A binder for this site has to cover oily side chains on the target's helices while accommodating the charges and backbone polar groups beside them. Burying nonpolar surface is generally favorable, but taking a polar group out of water is costly unless it finds a new partner. The target is a mitochondrial protein from Neognathae birds, pentatricopeptide repeat-containing protein 2, possibly just one domain of it.

Target sequence: MAGKRYLLTEDNIKLQEFQQAKLAIRNEFHGNKDQYFKNIKEKLKENRVILKNELKILLHLCQTSSDVELAKKVIYRYHEQNGSTDLHGFKFGPLFMRLCFELDLETPAVELIKDQNLHGFFSESTSFHILMTMLFKKGHYKSKY

The starting design is a 74-residue minibinder that meets the target with two helices: MRIEKVEKLLEIIDSLEDGMEEIVNSYLDAMRKDPEPDEEIIELIEEIKESKLYYYKRLKKILKKRLKKLKKNQ

Here is the predicted structure of the unmutated complex.
């Protein structure tokens, strides 16, 4: 397999589709993002169940590194409540990686993918593909200086 | 859990591990061919690879124990 194929196209990580979904969801919320985040924070404080759709919406509403810090907490909570089913969380792995890629936030992406407590949340090859693309891009730009 | 299901899970995990290694090694190979490779990023990628290999090794160990127990009770 030619290694440069993985490095050259955003089509392999479906970033445009993710960005379009983010725009659609943000339009539905019309500036209610802060109330949504407040409601999620309250659910975390009260140890209430985080619903699948709630995590999905949260990840699409994140716009800043501060938003991603909340998303990290919610991911751990969601994974914890789904218990020992290590393979159930794989569809959120790529979504979180796309978010980190879009925001150029490699630190939270690396932190979570390495964490053994997430029990395979990031075991699917797409999550690795997105993260490796981001890290290669950073190493490539860094070496030009 | 039935023997057949545990055997299928082991096959799936082997496939996931192989897929991860192929992708990560492809990127490592590309970075090492760079005339000025970023050693910090290469080391980071190697750490990620080793962390996930440890995870897959642990998971397979648990399932192989389960399989051995199920076959004993057969």
């Amino acid at each position: 397999m030619a290694g440069k194929r993985y490095l050259l196209t955003e089509d392999n990580i479906k970033l445009q589709e993710f960005q379009q979904a983010k725009l659609a969801i943000r339009n539905e919320f019309h500036g209610n993002k802060d109330q949504y985040f407040k409601n999620i924070k309250e659910k975390l404080k009260e140890n209430r169940v985080i619903l699948k759709n709630e995590l999905k919406i949260l990840l699409h509403l994140c716009q800043t590194s501060s938003d991603v810090e909340l998303a990290k907490k919610v991911i751990y909570r969601y994974h914890e409540q789904n218990g020992s089913t290590d393979l159930h969380g794989f569809k959120f792995g790529p979504l979180f990686m796309r978010l980190c890629f879009e925001l150029d936030l490699e630190t939270p992406a690396v932190e979570l993918i390495k964490d053994q407590n997430l029990h395979g949340f990031f075991s699917e090859s797409t999550s690795f593909h997105i993260l490796m693309t981001m890290l290669f891009k950073k190493g490539h730009y860094k070496s030009k200086y | 859990m039935r023997i057949e299901k545990v055997e299928k899970l082991l096959e799936i995990i082997d496939s996931l591990e192989d897929g991860m290694e192929e992708i990560v090694n492809s990127y490592l190979d590309a970075m090492r061919k760079d005339p000025e490779p970023d050693e910090e990023i290469i080391e980071l990628i190697e750490e990620i690879k080793e962390s996930k290999l440890y995870y897959y090794k642990r998971l397979k160990k648990i399932l192989k124990k389960r399989l051995k127990k199920l076959k004993k009770n057969q």

The structures and binding effects here may be believable, but all are computed and none is measured. Every substitution is in the binder. Each mutant is made from and compared with the reference, the best design so far, which is initially the starting design.

Q: What happens with methionine in place of Tyr27, in the first helix?

A: Predicted affinity falls. Tyr27 lies against the target's Tyr6, Leu7, Met132, Thr133 and Phe136, and hydrogen bonds to Thr133. Methionine keeps the nonpolar character but lacks the ring and hydroxyl, and may fit this patch less well. The mutant has no reliable modelled placement, so its contacts are unknown.

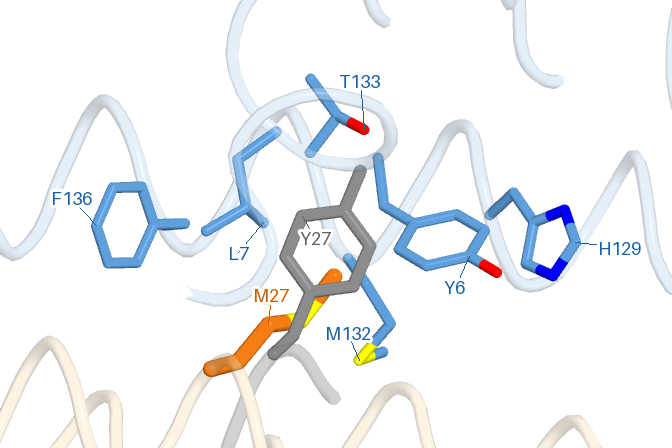
Methionine in place of Tyr27 near target Tyr6, Met132, Thr133 and Phe136, with the old side chain gray, the new one orange and target residues blue. The close-ups each come from a single predicted structure, whose polar contacts are dashed; only those that persist from model to model count as bonds in the text.

Q: How does arginine in place of Tyr27 fare?

A: It is predicted to diminish binding, and the position of the binder is again uncertain. Arginine can donate hydrogen bonds, but it probably pays a price for bringing a charge to the largely nonpolar surface that tyrosine covers.

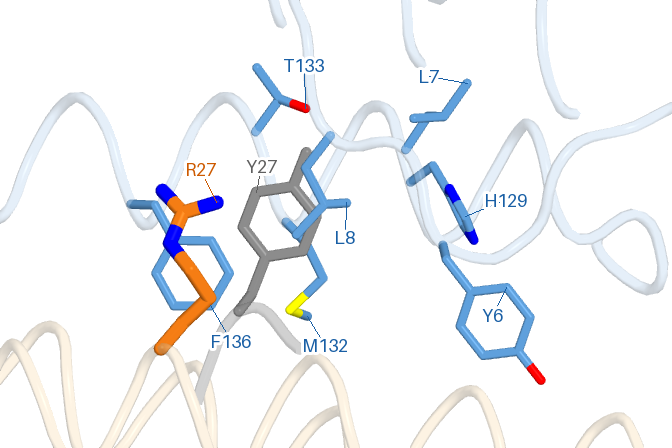
Arginine in place of Tyr27, with target Tyr6, Leu7, Met132 and Phe136.

Q: What follows from alanine in place of Ser26, glutamate in place of Asp34 and valine in place of Lys52?

A: Predicted affinity falls sharply, with no dependable model of the complex. Ser26 has no steady partner, and Asp34, in the loop, only grazes the target. Lys52, in the second helix, rests on target Phe128 and hydrogen bonds to the backbone of target Ile113. Valine's side chain cannot make that bond, which makes it the likeliest cause, though it is not tested alone.

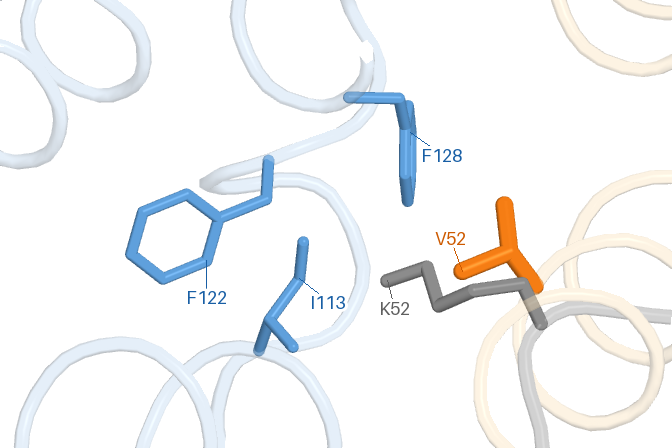
Valine in place of Lys52, with target Ile113, Phe122 and Phe128.

Q: What is the effect of leucine in place of Ile45, in the second helix?

A: The substitution is predicted to diminish binding greatly. Ile45 nestles against the target's Met132 and Leu135. Leucine is equally large and oily but branches farther from the backbone, so shape may matter here, either for touching the target or for packing the binder's helices together. No trustworthy structure is available to settle the point.

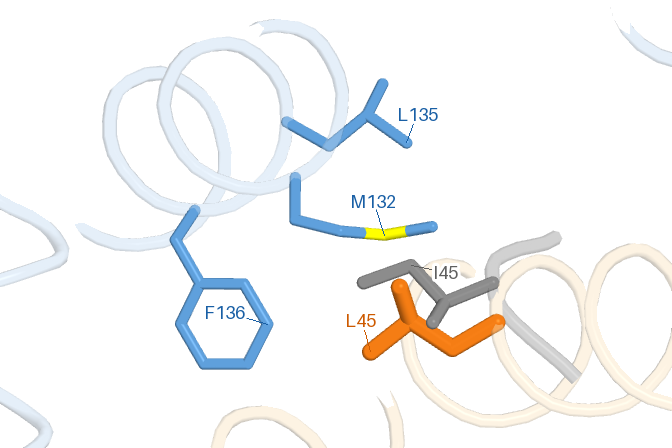
Leucine in place of Ile45, with target Met132, Leu135 and Phe136.

Q: Suppose the first helix carries proline in place of Met20, threonine in place of Ile23 and valine in place of Ser26. What results?

A: Predicted affinity falls steeply, and the binding arrangement is unresolved. Met20 and Ile23 both touch target Phe128, and Ile23 also reaches target Ser125 and His129. Proline tends to break helices, while threonine offers less nonpolar surface than isoleucine. Either could be responsible, and the share due to valine is unknown.

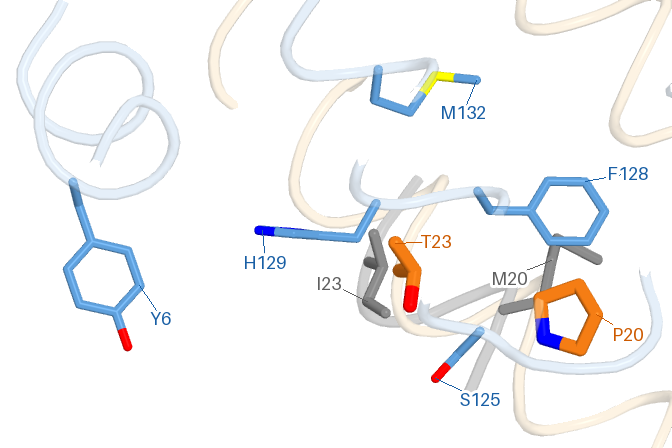
Proline in place of Met20 and threonine in place of Ile23, with target Ser125, Phe128 and His129.

Q: What does glutamine in place of Ile41 do?

A: It is predicted to diminish binding. Ile41, early in the second helix, makes a hydrophobic contact with target Leu135. A leucine side chain offers an amide no hydrogen bond, which plausibly explains the loss, although the mutant cannot be placed with confidence.

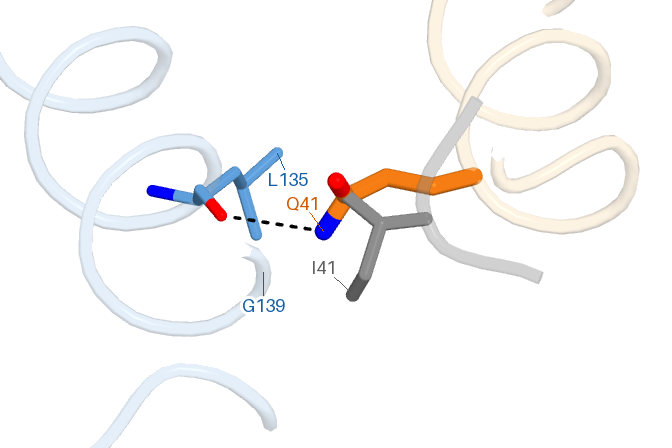
Glutamine in place of Ile41, with target Leu135 and Gly139.

Q: What about glycine in place of Ile23?

A: Predicted affinity falls a long way, and no convincing complex emerges. Glycine removes the entire side chain that covers the target's Ser125, Phe128 and His129, and it also favors helices poorly. This single substitution shows that the prediction is sensitive to position 23, whether through packing, helix stability or both.

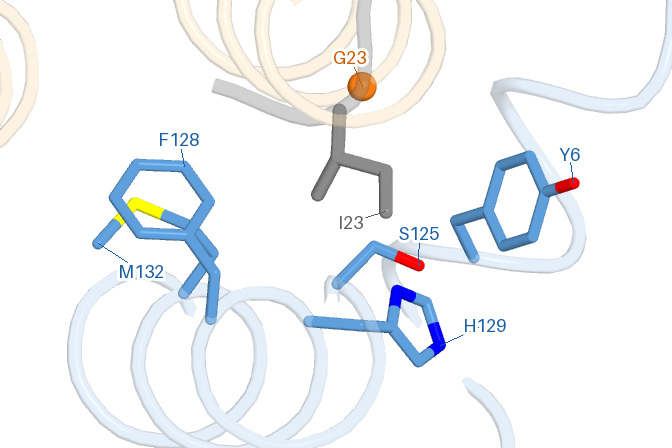
Glycine in place of Ile23, with target Ser125, Phe128 and His129.

Q: How does a mutant do with isoleucine in place of Met20, asparagine in place of Ile23 and asparagine in place of Arg58?

A: The trio is predicted to diminish binding severely, and its contacts cannot be established. Arg58 only brushes target Gln116, so suspicion rests on the two residues beside target Phe128. Position 20 stays nonpolar but changes shape, while position 23 becomes polar. The result fits a preference for Ile23 without isolating it.

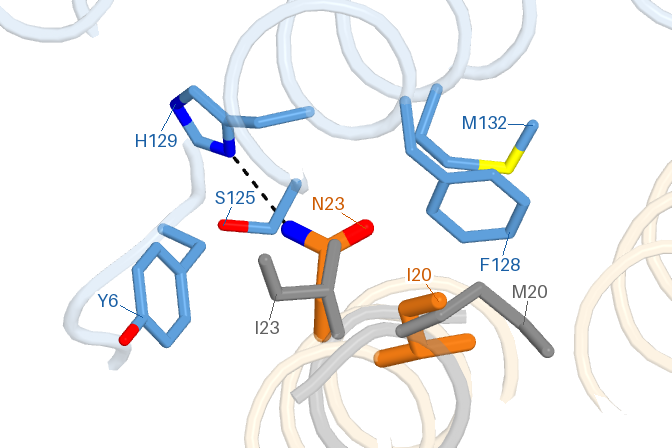
Isoleucine in place of Met20 and asparagine in place of Ile23, with target Ser125, Phe128 and His129.

Q: What comes of histidine in place of Ile23, threonine in place of Ser51 and glutamine in place of Tyr55?

A: There is a large fall in predicted affinity, with no settled binding geometry. In the reference, Ser51 hydrogen bonds to target Gln116 and the backbone of target Lys114, and Tyr55 lies on the target's His119 and Gly120. Histidine may fit poorly where Ile23 meets target Phe128, and threonine's extra methyl could crowd the serine's bonds. This mutant cannot separate the three effects.

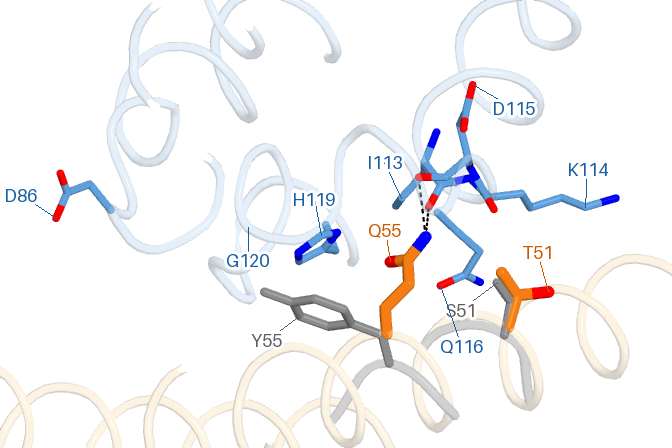
Threonine in place of Ser51 and glutamine in place of Tyr55, with target Lys114, Gln116, His119 and Gly120.

Q: What happens with methionine in place of Tyr27, aspartate in place of Lys52 and leucine in place of Arg58?

A: Together they are predicted to diminish binding markedly, leaving the complex poorly defined. Methionine at 27 is already unfavorable alone. Aspartate probably adds to the cost, since it is too short to mimic lysine against target Phe128 and cannot donate a hydrogen bond to a backbone carbonyl. Arg58 has little contact to lose.

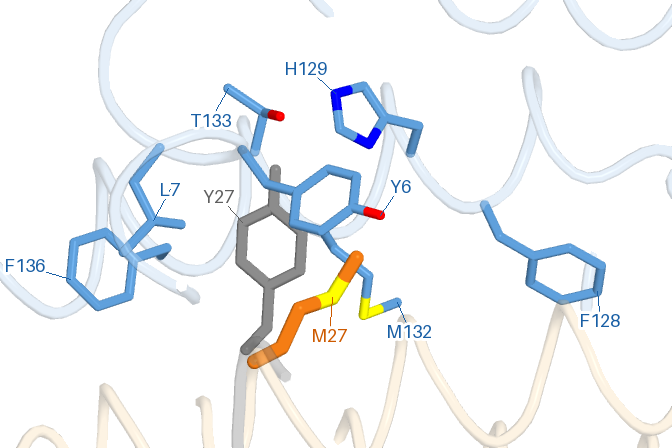
Methionine in place of Tyr27, overlaid on the reference's pose, with target Tyr6, Met132, Thr133 and Phe136.

Q: What is the result of methionine in place of Leu16, alanine in place of Leu44 and tyrosine in place of Ile45?

A: Predicted affinity falls heavily, and no credible placement is found. Leu16 is marginal to the interface, but Leu44 covers the target's Val110 and Leu135, beside Ile45 on Met132 and Leu135. Alanine could leave a gap while tyrosine overfills the neighboring space, though neither is tested separately.

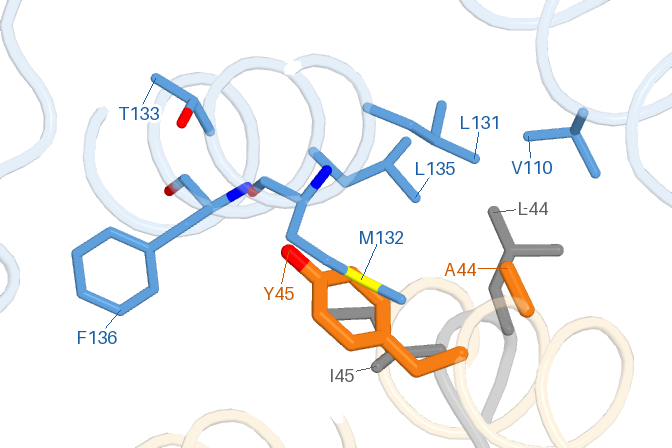
Alanine in place of Leu44 and tyrosine in place of Ile45, with target Val110, Met132 and Leu135.

Q: How does glutamine in place of Tyr55 fare on its own?

A: It is predicted to boost binding greatly, and this mutant becomes the reference. Where tyrosine lies on the target's His119 and Gly120, glutamine touches His119 and Gln116 and hydrogen bonds to the backbone of Ile113. Its flexible amide appears well suited to the exposed backbone here. Elsewhere, binder Leu16 gains contact with target Glu124. The same substitution belongs to an unfavorable triple mutant above, so a group's outcome can hide a useful member.

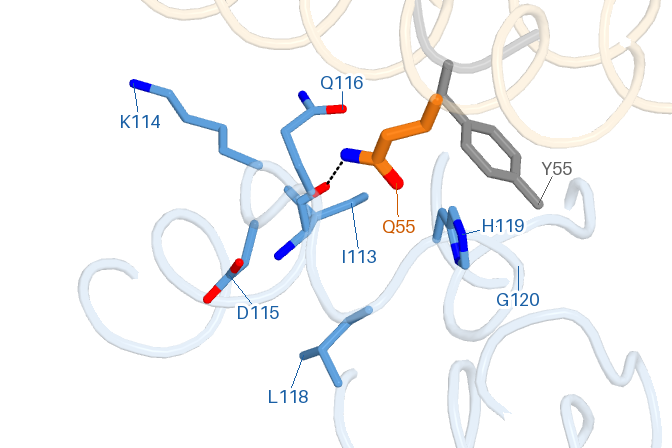
Glutamine in place of Tyr55, with target Ile113, Gln116, His119 and Gly120.

Q: What follows from asparagine in place of Leu9, early in the first helix?

A: Predicted affinity rises, and Asn9 joins Gln55 in the reference. Leucine scarcely reaches target Leu87, whereas asparagine hydrogen bonds to target His88, probably a better use of this peripheral position. Binder Asp38 also gains a salt bridge with target Lys142, and binder Leu63 meets target Thr85, so the benefit may not be wholly local.

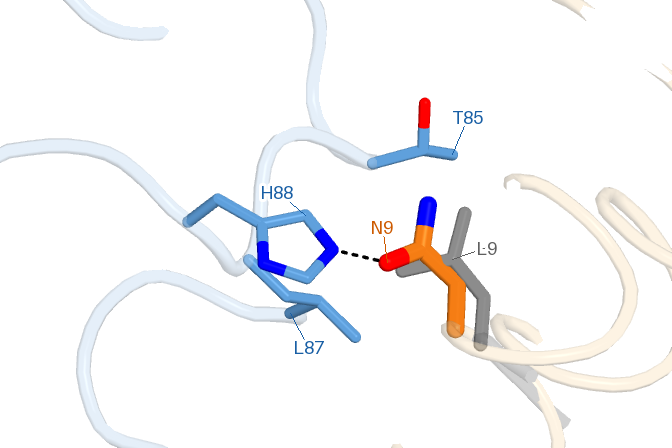
Asparagine in place of Leu9, with target Thr85, Leu87 and His88.

Q: What does tyrosine in place of Glu47, in the second helix, do?

A: This mutant is predicted to diminish binding and is set aside. Glu47 forms a salt bridge with target Lys114, and tyrosine can lean on that lysine but cannot balance its charge. Binder Gln55 and Ile62 gain contacts, while Leu16, Asp38 and Ile48 each lose one. The missing charge pair is the simplest explanation.

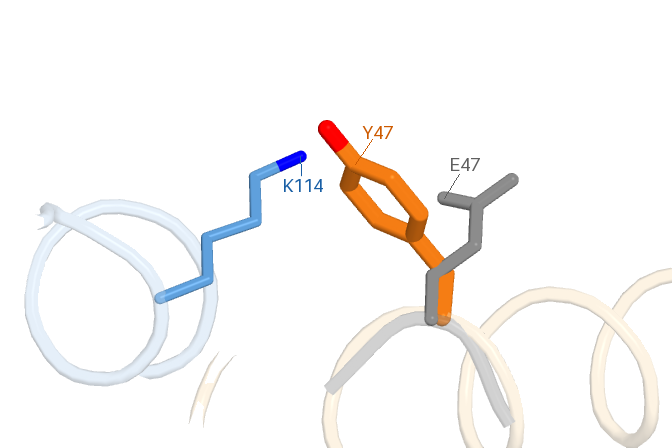
Tyrosine in place of Glu47, with target Lys114.

Q: What happens with arginine in place of Leu16, aspartate in place of Glu40 and phenylalanine in place of Tyr56?

A: Predicted affinity rises, and all three enter the reference. Arg16 keeps leucine's contacts with the target's Ser123 and Glu124, adding a hydrogen bond to the first and a salt bridge to the second, despite the like charge of target Lys91 nearby. Phe56 gives up tyrosine's hydrogen bond to the Ser123 backbone but still touches that residue and now reaches target Phe128. Position 40 only skims target Lys142 before and after, and binder Ile48 loses touch with target Ile113. The charge pair and the aromatic contact are both plausible contributors.

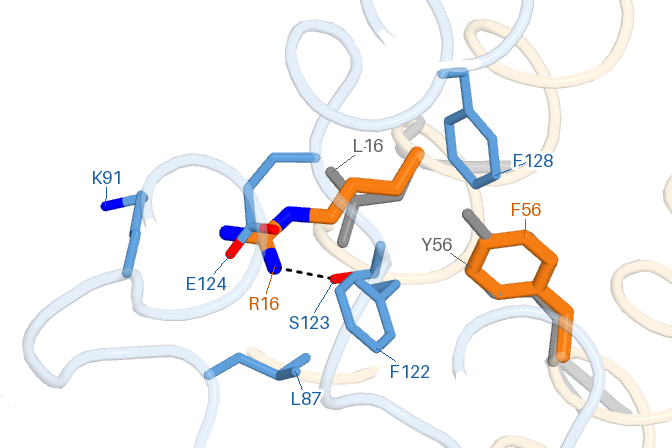
Arginine in place of Leu16 and phenylalanine in place of Tyr56, with target Lys91, Ser123, Glu124 and Phe128.

Q: What results from threonine in place of Tyr27, leucine in place of Met31 and methionine in place of Leu59?

A: The combination is predicted to boost binding and becomes the reference. Thr27 still touches the target's Met132 and Phe136 but forfeits tyrosine's hydrogen bonds to Thr133 and the backbone of Tyr6 and Leu7. Leu31 extends its position's reach from target Phe136 to Gly139 and His140, and Met59 adds target Gly120 to a contact with His119.

Nearby, binder Ile23 gains target Met132, binder Ala30 gains target Phe136, and binder Asp38 trades its salt bridge for a backbone-to-backbone hydrogen bond with target Gly139. A compact residue at 27 may let the helix settle closer, which long methionine and arginine might not allow. Tyrosine is evidently dispensable in this setting, but no single substitution can claim the gain.

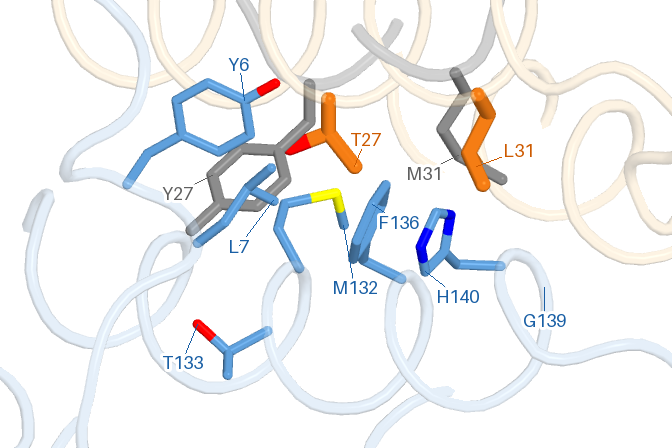
Threonine in place of Tyr27 and leucine in place of Met31, with target Met132, Phe136, Gly139 and His140.

This last mutant is the best overall, with a confidently modelled interface and predicted affinity far above the starting design's. It carries Asn9, Arg16, Thr27, Leu31, Asp40, Gln55, Phe56 and Met59.

Final sequence: MRIEKVEKNLEIIDSREDGMEEIVNSTLDALRKDPEPDEDIIELIEEIKESKLYQFKRMKKILKKRLKKLKKNQ

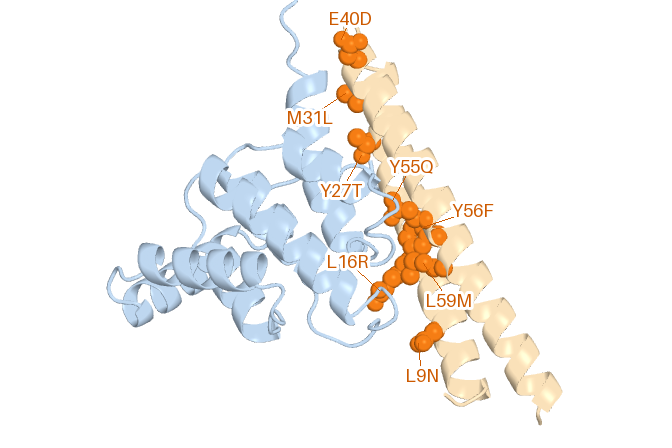
The whole final complex, with the target pale blue, the binder pale orange and side chains that differ from the start as orange spheres.

The predictions favor a closely fitted nonpolar center over the target's Val110, Phe128, Met132, Leu135 and Phe136. On the binder, Ile23, Ile41 and Ile45 have the most direct support, accompanied by Met20, Val24, Leu44 and Ile48. Compact Thr27 with Leu31, and aromatic Phe56, suit this surface in the combinations tried.

Around that center, the predictions favor polar side chains with specific partners: binder Gln55 for the backbone of target Ile113, Asn9 for target His88 and Glu47 for target Lys114. Less directly, they support Arg16 for target Glu124, small Ser51 beside target Gln116, and long Lys52 reaching across target Phe128 to the backbone. They disfavor removing the side chain at 23, making 41 polar, altering the branching at 45, putting methionine or arginine at 27, and giving up the negative charge at 47.